Substitutions in a nanobody against an actinomycete GNAT acetyltransferase

A phenylalanine in a loop near the C-terminus was the most distinctive residue of this site on the target, a GNAT-family acetyltransferase from Actinomycetes. The site also took in a tyrosine-rich helical stretch and several charged side chains. All structures and outcomes here were computed rather than measured, with each change judged from its predicted interface.

Target sequence: MTEAGSWVIELADVNNPACEALLHDYYVEVSDRYYRLREGRDSTPEEIETGFPQMRSDDLAPPTGEFIVARRADDETALVGCVGLRRLRDDTGARVAELRRLYVRPELRRAGLGGSLLLCVEDVARVWGVTAMRLDTRLDLEEARALYLRHGWVEVPPFSDAFYAEVWYAKDL

Starting nanobody (VHH): QLQLVESGGGLVQAGGSMRLSCAASRNIELWVHGWHRQAPGKQRELVAKIHVSTTDYADSVKGRFTISRDNTKNTVYLQMNSLKVEDTAVYYCAAEVHMDDDKYWGQGTQVTVSS

Co-folded model of the target and the binder:
Amino acid sequence: MTEAGSWVIELADVNNPACEALLHDYYVEVSDRYYRLREGRDSTPEEIETGFPQMRSDDLAPPTGEFIVARRADDETALVGCVGLRRLRDDTGARVAELRRLYVRPELRRAGLGGSLLLCVEDVARVWGVTAMRLDTRLDLEEARALYLRHGWVEVPPFSDAFYAEVWYAKDL
Amino acid sequence: QLQLVESGGGLVQAGGSMRLSCAASRNIELWVHGWHRQAPGKQRELVAKIHVSTTDYADSVKGRFTISRDNTKNTVYLQMNSLKVEDTAVYYCAAEVHMDDDKYWGQGTQVTVSS
Repeated sequence: MTEAGSWVIELADVNNPACEALLHDYYVEVSDRYYRLREGRDSTPEEIETGFPQMRSDDLAPPTGEFIVARRADDETALVGCVGLRRLRDDTGARVAELRRLYVRPELRRAGLGGSLLLCVEDVARVWGVTAMRLDTRLDLEEARALYLRHGWVEVPPFSDAFYAEVWYAKDL
Repeated sequence: QLQLVESGGGLVQAGGSMRLSCAASRNIELWVHGWHRQAPGKQRELVAKIHVSTTDYADSVKGRFTISRDNTKNTVYLQMNSLKVEDTAVYYCAAEVHMDDDKYWGQGTQVTVSS
């Protein structure tokens, strides 16, 4: 954790209630962006209540993954960002991991926290012996896409079939 | 756990029509629901999807295929008209509850369009 950011980056149990609350806020933000784009409105409470419980993150824990959080240094209970790592079953002989759930609370954006989380999860993947990472995302999530490109991720052909996935990135470690 | 069961596939002559059905084991009204297809030797591709008030279609099927749903039966339909030989594929029903999660998939149904 850097002094300028006033945060601590650490591994966390994704099933912790504080992590669930952070992931709920992540879900609301990406859902609202989706509905603004397609319907001209924010999500309804029913859309959030129905959808969020189906966003499963329990594989972002050993042995299938890891979950990383950022916590305010001056408030031990305040989680302000996260990123998850999931091992992929390898059908090519390469050790590959997927990046999921990269989120930074709006008030901390442009302070370098997103980059710090990204570098941290890449380092965890290297410790696992992973040689490549992948992710998919939506085109309208422009801030995250810019961050990935600045950190050496490159656009690749589709490798997943998610209905919401519109662009695919990979990085050799 | 969600289960999706496709039906309605089979053999049809070029220029003909066919309707596929996909029944979900529970209410998924607010989910993205739709169809992919995979022809031999090709990657699986999106055909059509429906979510709330929005439908989306692959360019190759626009104007020929129509997706619709009946929420009282938890069922999505794909009406396929003016079928071409290149529409021959296994058609997979899929559903997805939110961004960046894995889809639920049906087992697939074969559609074969003969010339």

Residues are numbered sequentially along each chain, not by an antibody scheme. Every substitution was made in the binder, on the best design up to that round, called the parent sequence.

The first round set D100A, in CDR3, against the starting sequence, and the predicted advantage went to the variant by a wide margin. The starting nanobody could not be placed reliably on the target, whereas the variant settled with its A100 against target Q54. The aspartate's charge may have been costly to bury there, though there were no trustworthy earlier contacts to compare. D100A was carried forward.

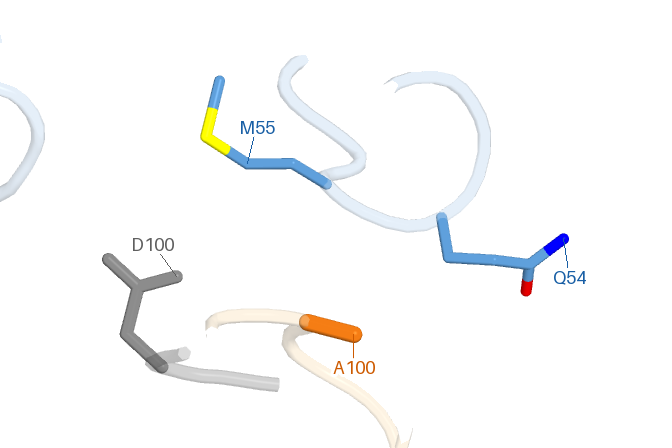
D100A near target Q54 and M55, with the old binder laid onto the new pose, the old side chain in gray, the new one in orange and target residues in blue. Each close-up shows one of several predicted models, with close polar atoms joined by dashes; some don't hold up in repeat predictions, and the text doesn't count them.

The computed verdict on E96Q, also in CDR3, was improved binding. The glutamate had rested against target A162 and F163 and hydrogen-bonded to the backbone of F163 and Y164. Glutamine kept all of this except the bond to Y164. Elsewhere, binder H98 gained contact with target S31, and binder K103 stopped leaning on target D161. Since the design improved despite losing a hydrogen bond, a neutral amide probably suited this loop better than a carboxylate, perhaps because the acidic D161 lay nearby. E96Q joined the parent sequence.

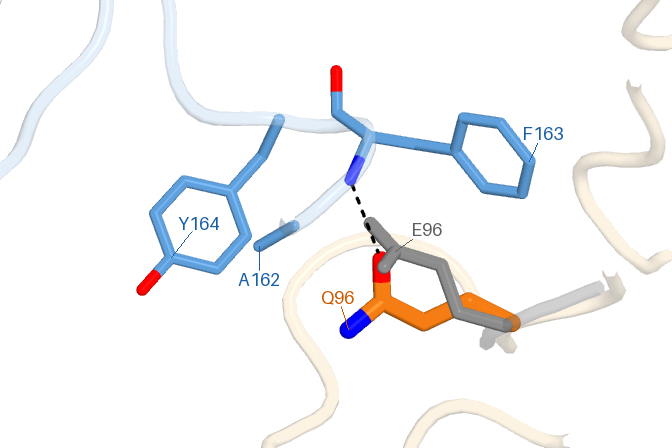
E96Q beside target A162, F163 and Y164.

With H98L in CDR3, the predicted affinity for the target rose. The histidine had touched target S31 and Y34 while its backbone hydrogen-bonded to target Y27. Leucine preserved those interactions, reached target Y35 and Y164 as well, and added a bond from its backbone to Y164. Binder T54 also traded a hydrogen bond to the side chain of target R38 for bonds to the R38 backbone and to target E39. A nonpolar, branched side chain seemed to fit among the tyrosine rings better than a polar imidazole, and H98L was kept.

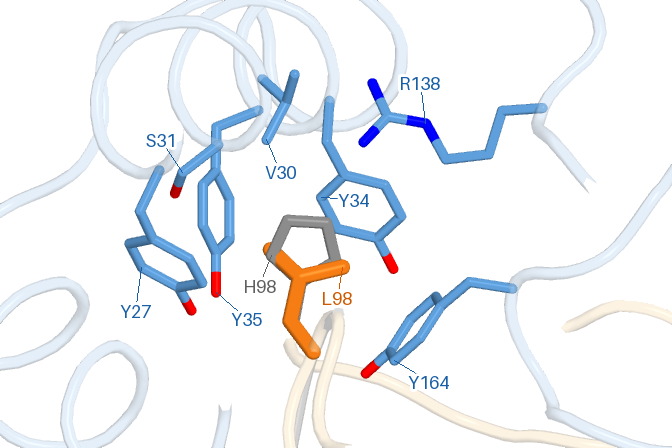
H98L among target Y27, S31, Y34, Y35 and Y164.

By the model's reckoning, the CDR3 variant V97K/D102W was a far weaker binder than the parent sequence. Binder V97 had sat against target G51 and Q54, and binder D102 had formed a salt bridge with target R56, but the variant could no longer be positioned with any certainty. Pressing a charge against the helix could have done this, as could replacing an ion pair with a bulky indole. The round did not separate the two, and both were dropped.

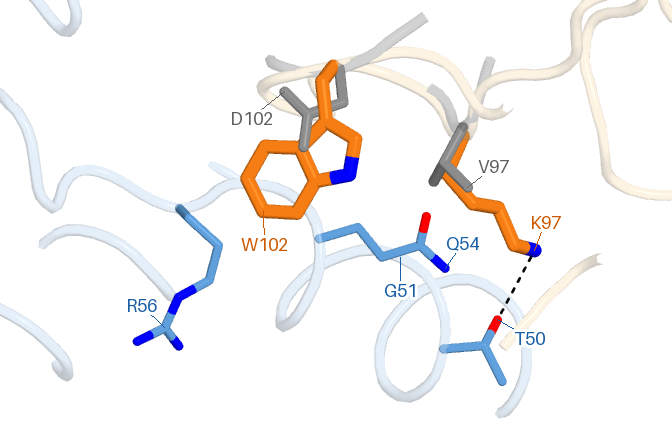
V97K/D102W with target T50, G51, Q54 and R56.

When V32I/V97L was compared with the parent sequence, the variant had the advantage in predicted binding. In CDR1, V32 had touched target F163 and Y164, and isoleucine retained only F163. In CDR3, leucine at 97 stayed on target Q54 but exchanged G51 for T50, while binder M99 picked up target Y26 and M55. Slightly larger aliphatic groups may have seated the loops more snugly, although neither substitution could be credited alone. Both passed into the parent sequence.

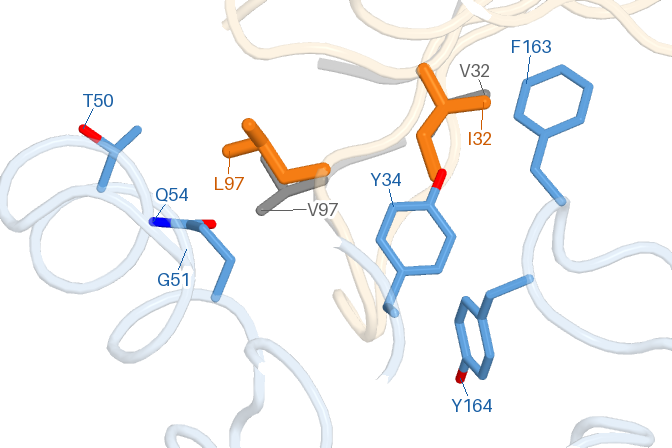
V32I/V97L with target T50, G51, Q54, F163 and Y164.

For K103I, at the end of CDR3, the verdict was essentially unchanged binding in the prediction. The lysine had lain along target F163 and hydrogen-bonded to the backbone of target D161. Isoleucine simply touched D161, which now formed a salt bridge with binder R44. That new pairing may have offset what the lysine had supplied. The parent sequence kept K103.

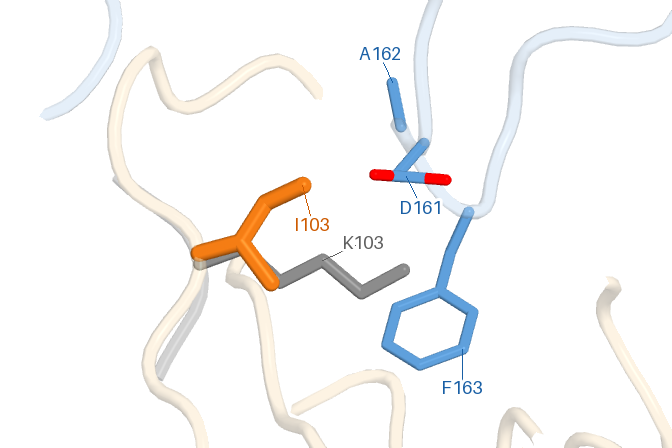
K103I next to target D161, A162 and F163.

With H51Y in CDR2, the modelled affinity fell sharply. Both rings lay against target Y34 and Y35, but histidine hydrogen-bonded to Y34 and tyrosine to Y35. Binder T54 lost its bond to target E39, and binder L98 lost contact with Y35. In return, binder L97 reached target G51, binder M99 reached target Y164, and binder K49 moved clear of the like-charged target R38, yet these changes did not compensate. The likeliest reading was that the longer ring disturbed how its neighbours met the helix. H51Y was discarded.

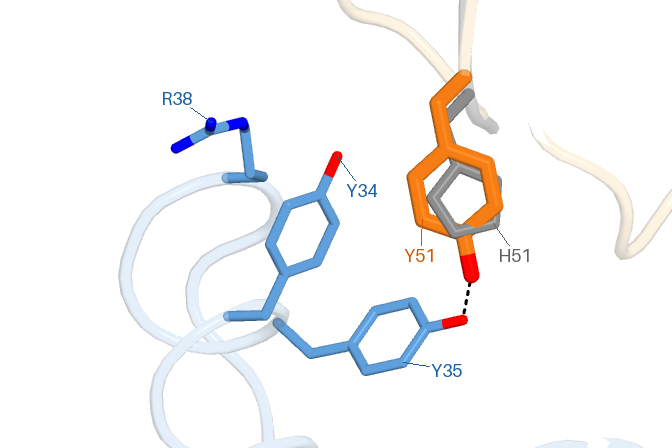
H51Y with target Y34, Y35 and R38.

The model rated the CDR3 variant M99I about as good a binder as the parent sequence. Methionine had reached into a largely hydrophobic patch formed by target Y26, Y27, V30 and M55, and the shorter isoleucine touched all but Y26. The close approach of binder K49 to target R38 also disappeared. Reaching Y26 apparently mattered little, and M99 stayed.

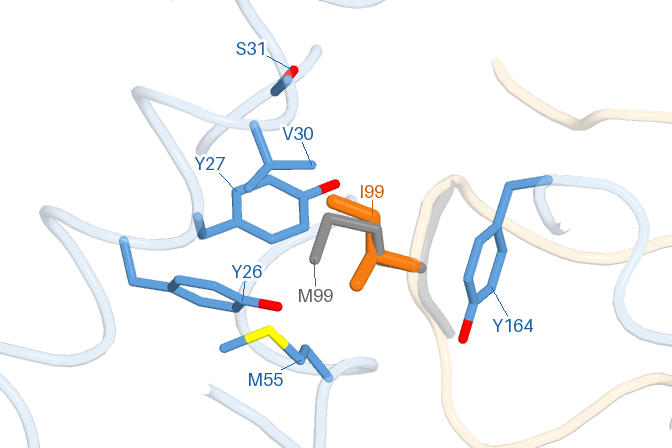
M99I among target Y26, Y27, V30 and M55.

Between M99T/D101G and the parent sequence, predicted binding favored the parent by a long way. Threonine at 99 retained only target Y27. Binder D101 had formed salt bridges with target R100 and R101, shared a main-chain hydrogen bond with target Q54, and both touched target R56 and bonded to its backbone. Glycine merely grazed target Q54 and Y164, and binder A100 came away from Q54. Losing that polar network, and perhaps loosening the loop, offered a plausible explanation, but the threonine could have contributed. Neither substitution was kept.

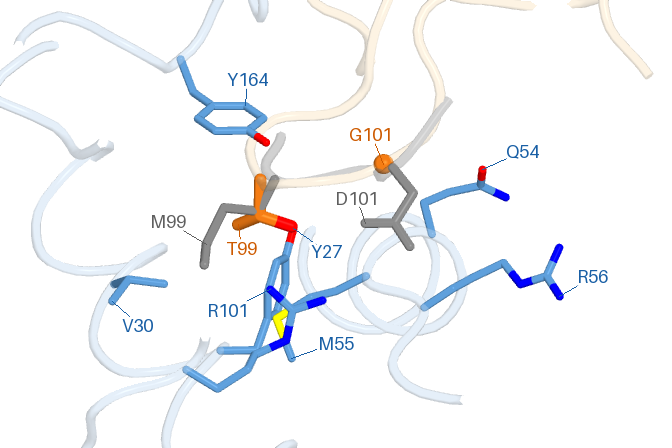
M99T/D101G with target Y27, V30, Q54, M55, R56 and R101.

The computed verdict on S53H, in CDR2, was no real change in binding. Serine had hydrogen-bonded to target E39 through both its backbone and its side chain. Histidine did the same and also laid its ring against the glutamate. With the polar pattern intact, the extra surface seemed to add little, and the parent sequence retained S53.

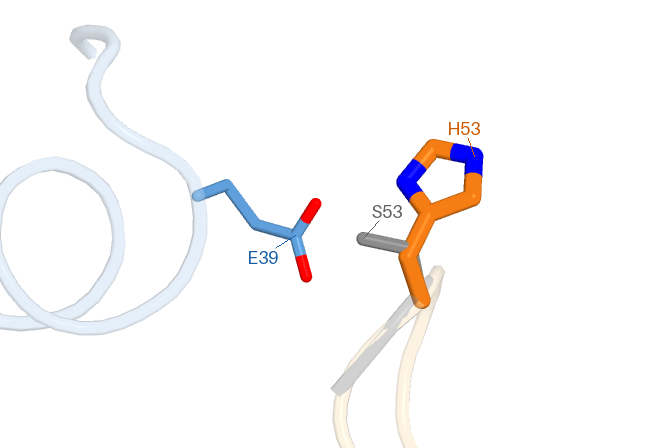
S53H beside target E39.

With M99G, the expected affinity stayed about where it was. Glycine gave up the methionine's hold on the hydrophobic patch and only brushed target Y27, Q54, M55 and Y164, while binder D101 no longer rested against target R56. However, binder L98 gained contact with target Y164, and the backbone of binder A100 hydrogen-bonded to the same tyrosine, which may have compensated. This tolerance made D101G the likelier source of the loss with M99T/D101G, though threonine was never tested alone. M99G was not adopted.

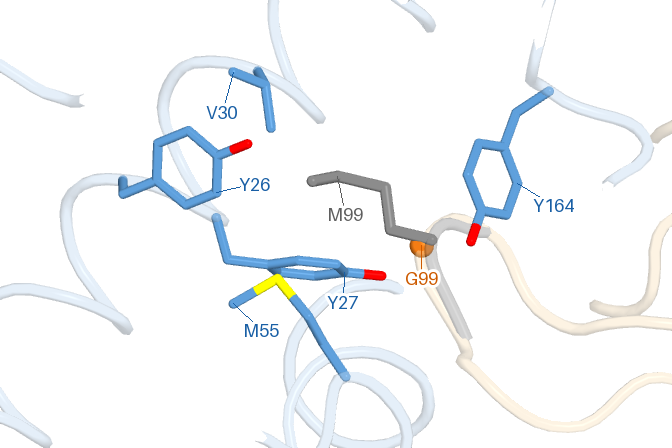
M99G with target Y26, Y27, V30, M55 and Y164.

As modelled, Q96E/M99P was a much weaker binder than the parent sequence. Glutamate at 96 regained its bond to the backbone of target Y164, and proline touched target Y27, V30, M55 and Y164 but not Y26. Contacts shifted widely: binder R26, I32 and H36 gained target Q54, Y164 and D161, respectively, while binder L30, L97 and L98 lost target E46, T50 and Y35. Glutamate had already fared worse than glutamine at 96, and proline may have added strain by restricting the CDR3 backbone. Their shares could not be separated, and the pair was set aside.

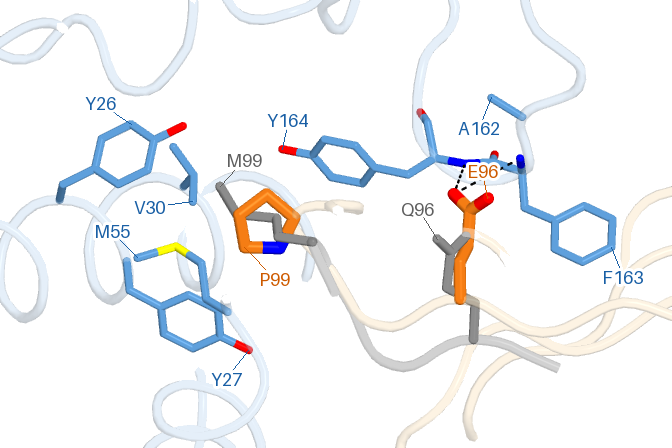
Q96E/M99P with target Y27, V30, M55, A162, F163 and Y164.

T54S in CDR2, set against the parent sequence, gave a tie in predicted binding. Serine kept the threonine's hydrogen bonds to the backbone of target R38 and to target E39. It lost the nonpolar contact with R38 and added a bond from its own backbone to E39. The hydroxyl therefore looked more useful than the methyl group. T54 remained.

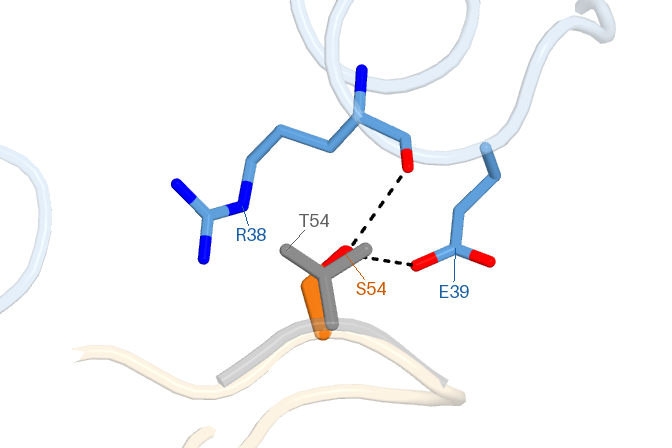
T54S beside target R38 and E39.

On V52M, also in CDR2, the model's verdict was binding much as before. Valine had touched only target E39, whereas methionine extended to target Y35 and E47 too. The contacts did not explain why the longer reach brought no benefit, and the parent sequence kept V52.

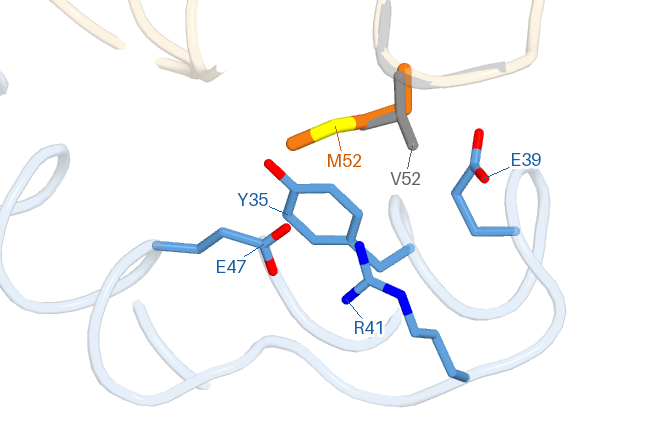
V52M with target Y35, E39, R41 and E47.

With M99E, the predicted affinity held roughly level. Glutamate kept contact with target Y27 and V30, lost Y26 and M55, touched Y164 and formed a salt bridge with target R138. As with glycine here, binder L98 and the backbone of binder A100 engaged target Y164. The arginine probably helped accommodate a charge beside the hydrophobic patch. M99E was not carried forward.

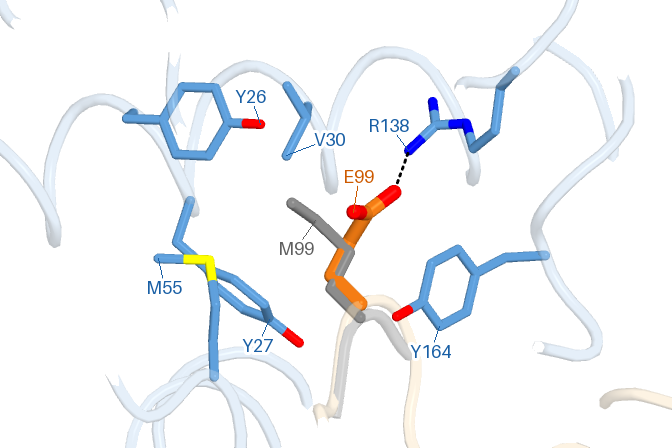
M99E with target Y26, Y27, V30, M55, R138 and Y164.

The best design overall was V32I/E96Q/V97L/H98L/D100A, which ranked far above the start and had a confidently predicted interface.

Its sequence: QLQLVESGGGLVQAGGSMRLSCAASRNIELWIHGWHRQAPGKQRELVAKIHVSTTDYADSVKGRFTISRDNTKNTVYLQMNSLKVEDTAVYYCAAQLLMADDKYWGQGTQVTVSS

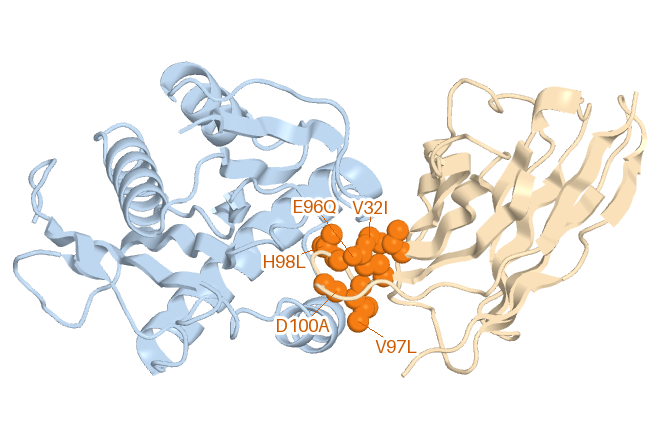
The whole final complex, with the target in pale blue, the binder in pale orange and the side chains that differ from the start as orange spheres.

Taken together, the predictions favored a largely uncharged CDR3 from 96 to 100, followed by acidic residues. They preferred a neutral amide at binder 96 beside target A162 and F163, leucine at 98 against target Y34 and Y35, and, most markedly, alanine over aspartate at 100 against target Q54. Larger aliphatic side chains at binder 32 and 97 helped as a pair. Binder D101 paired with target R100 and R101, and binder D102 with target R56, though each aspartate was replaced only alongside another substitution. Target F163 was surrounded by binder I32, H36, L46, K49, A94, Q96 and K103, several of which were never varied.

In CDR2, the predictions favored histidine at 51 and accepted either hydrogen-bonding side chain tried at 53 and 54, facing target E39. Binder 52 and 103 also had some latitude, and 99 tolerated isoleucine, glycine and glutamate despite the methionine's extensive contacts. They argued against an acid at binder 96 or 100, tyrosine at 51, and the combinations V97K/D102W, M99T/D101G and Q96E/M99P.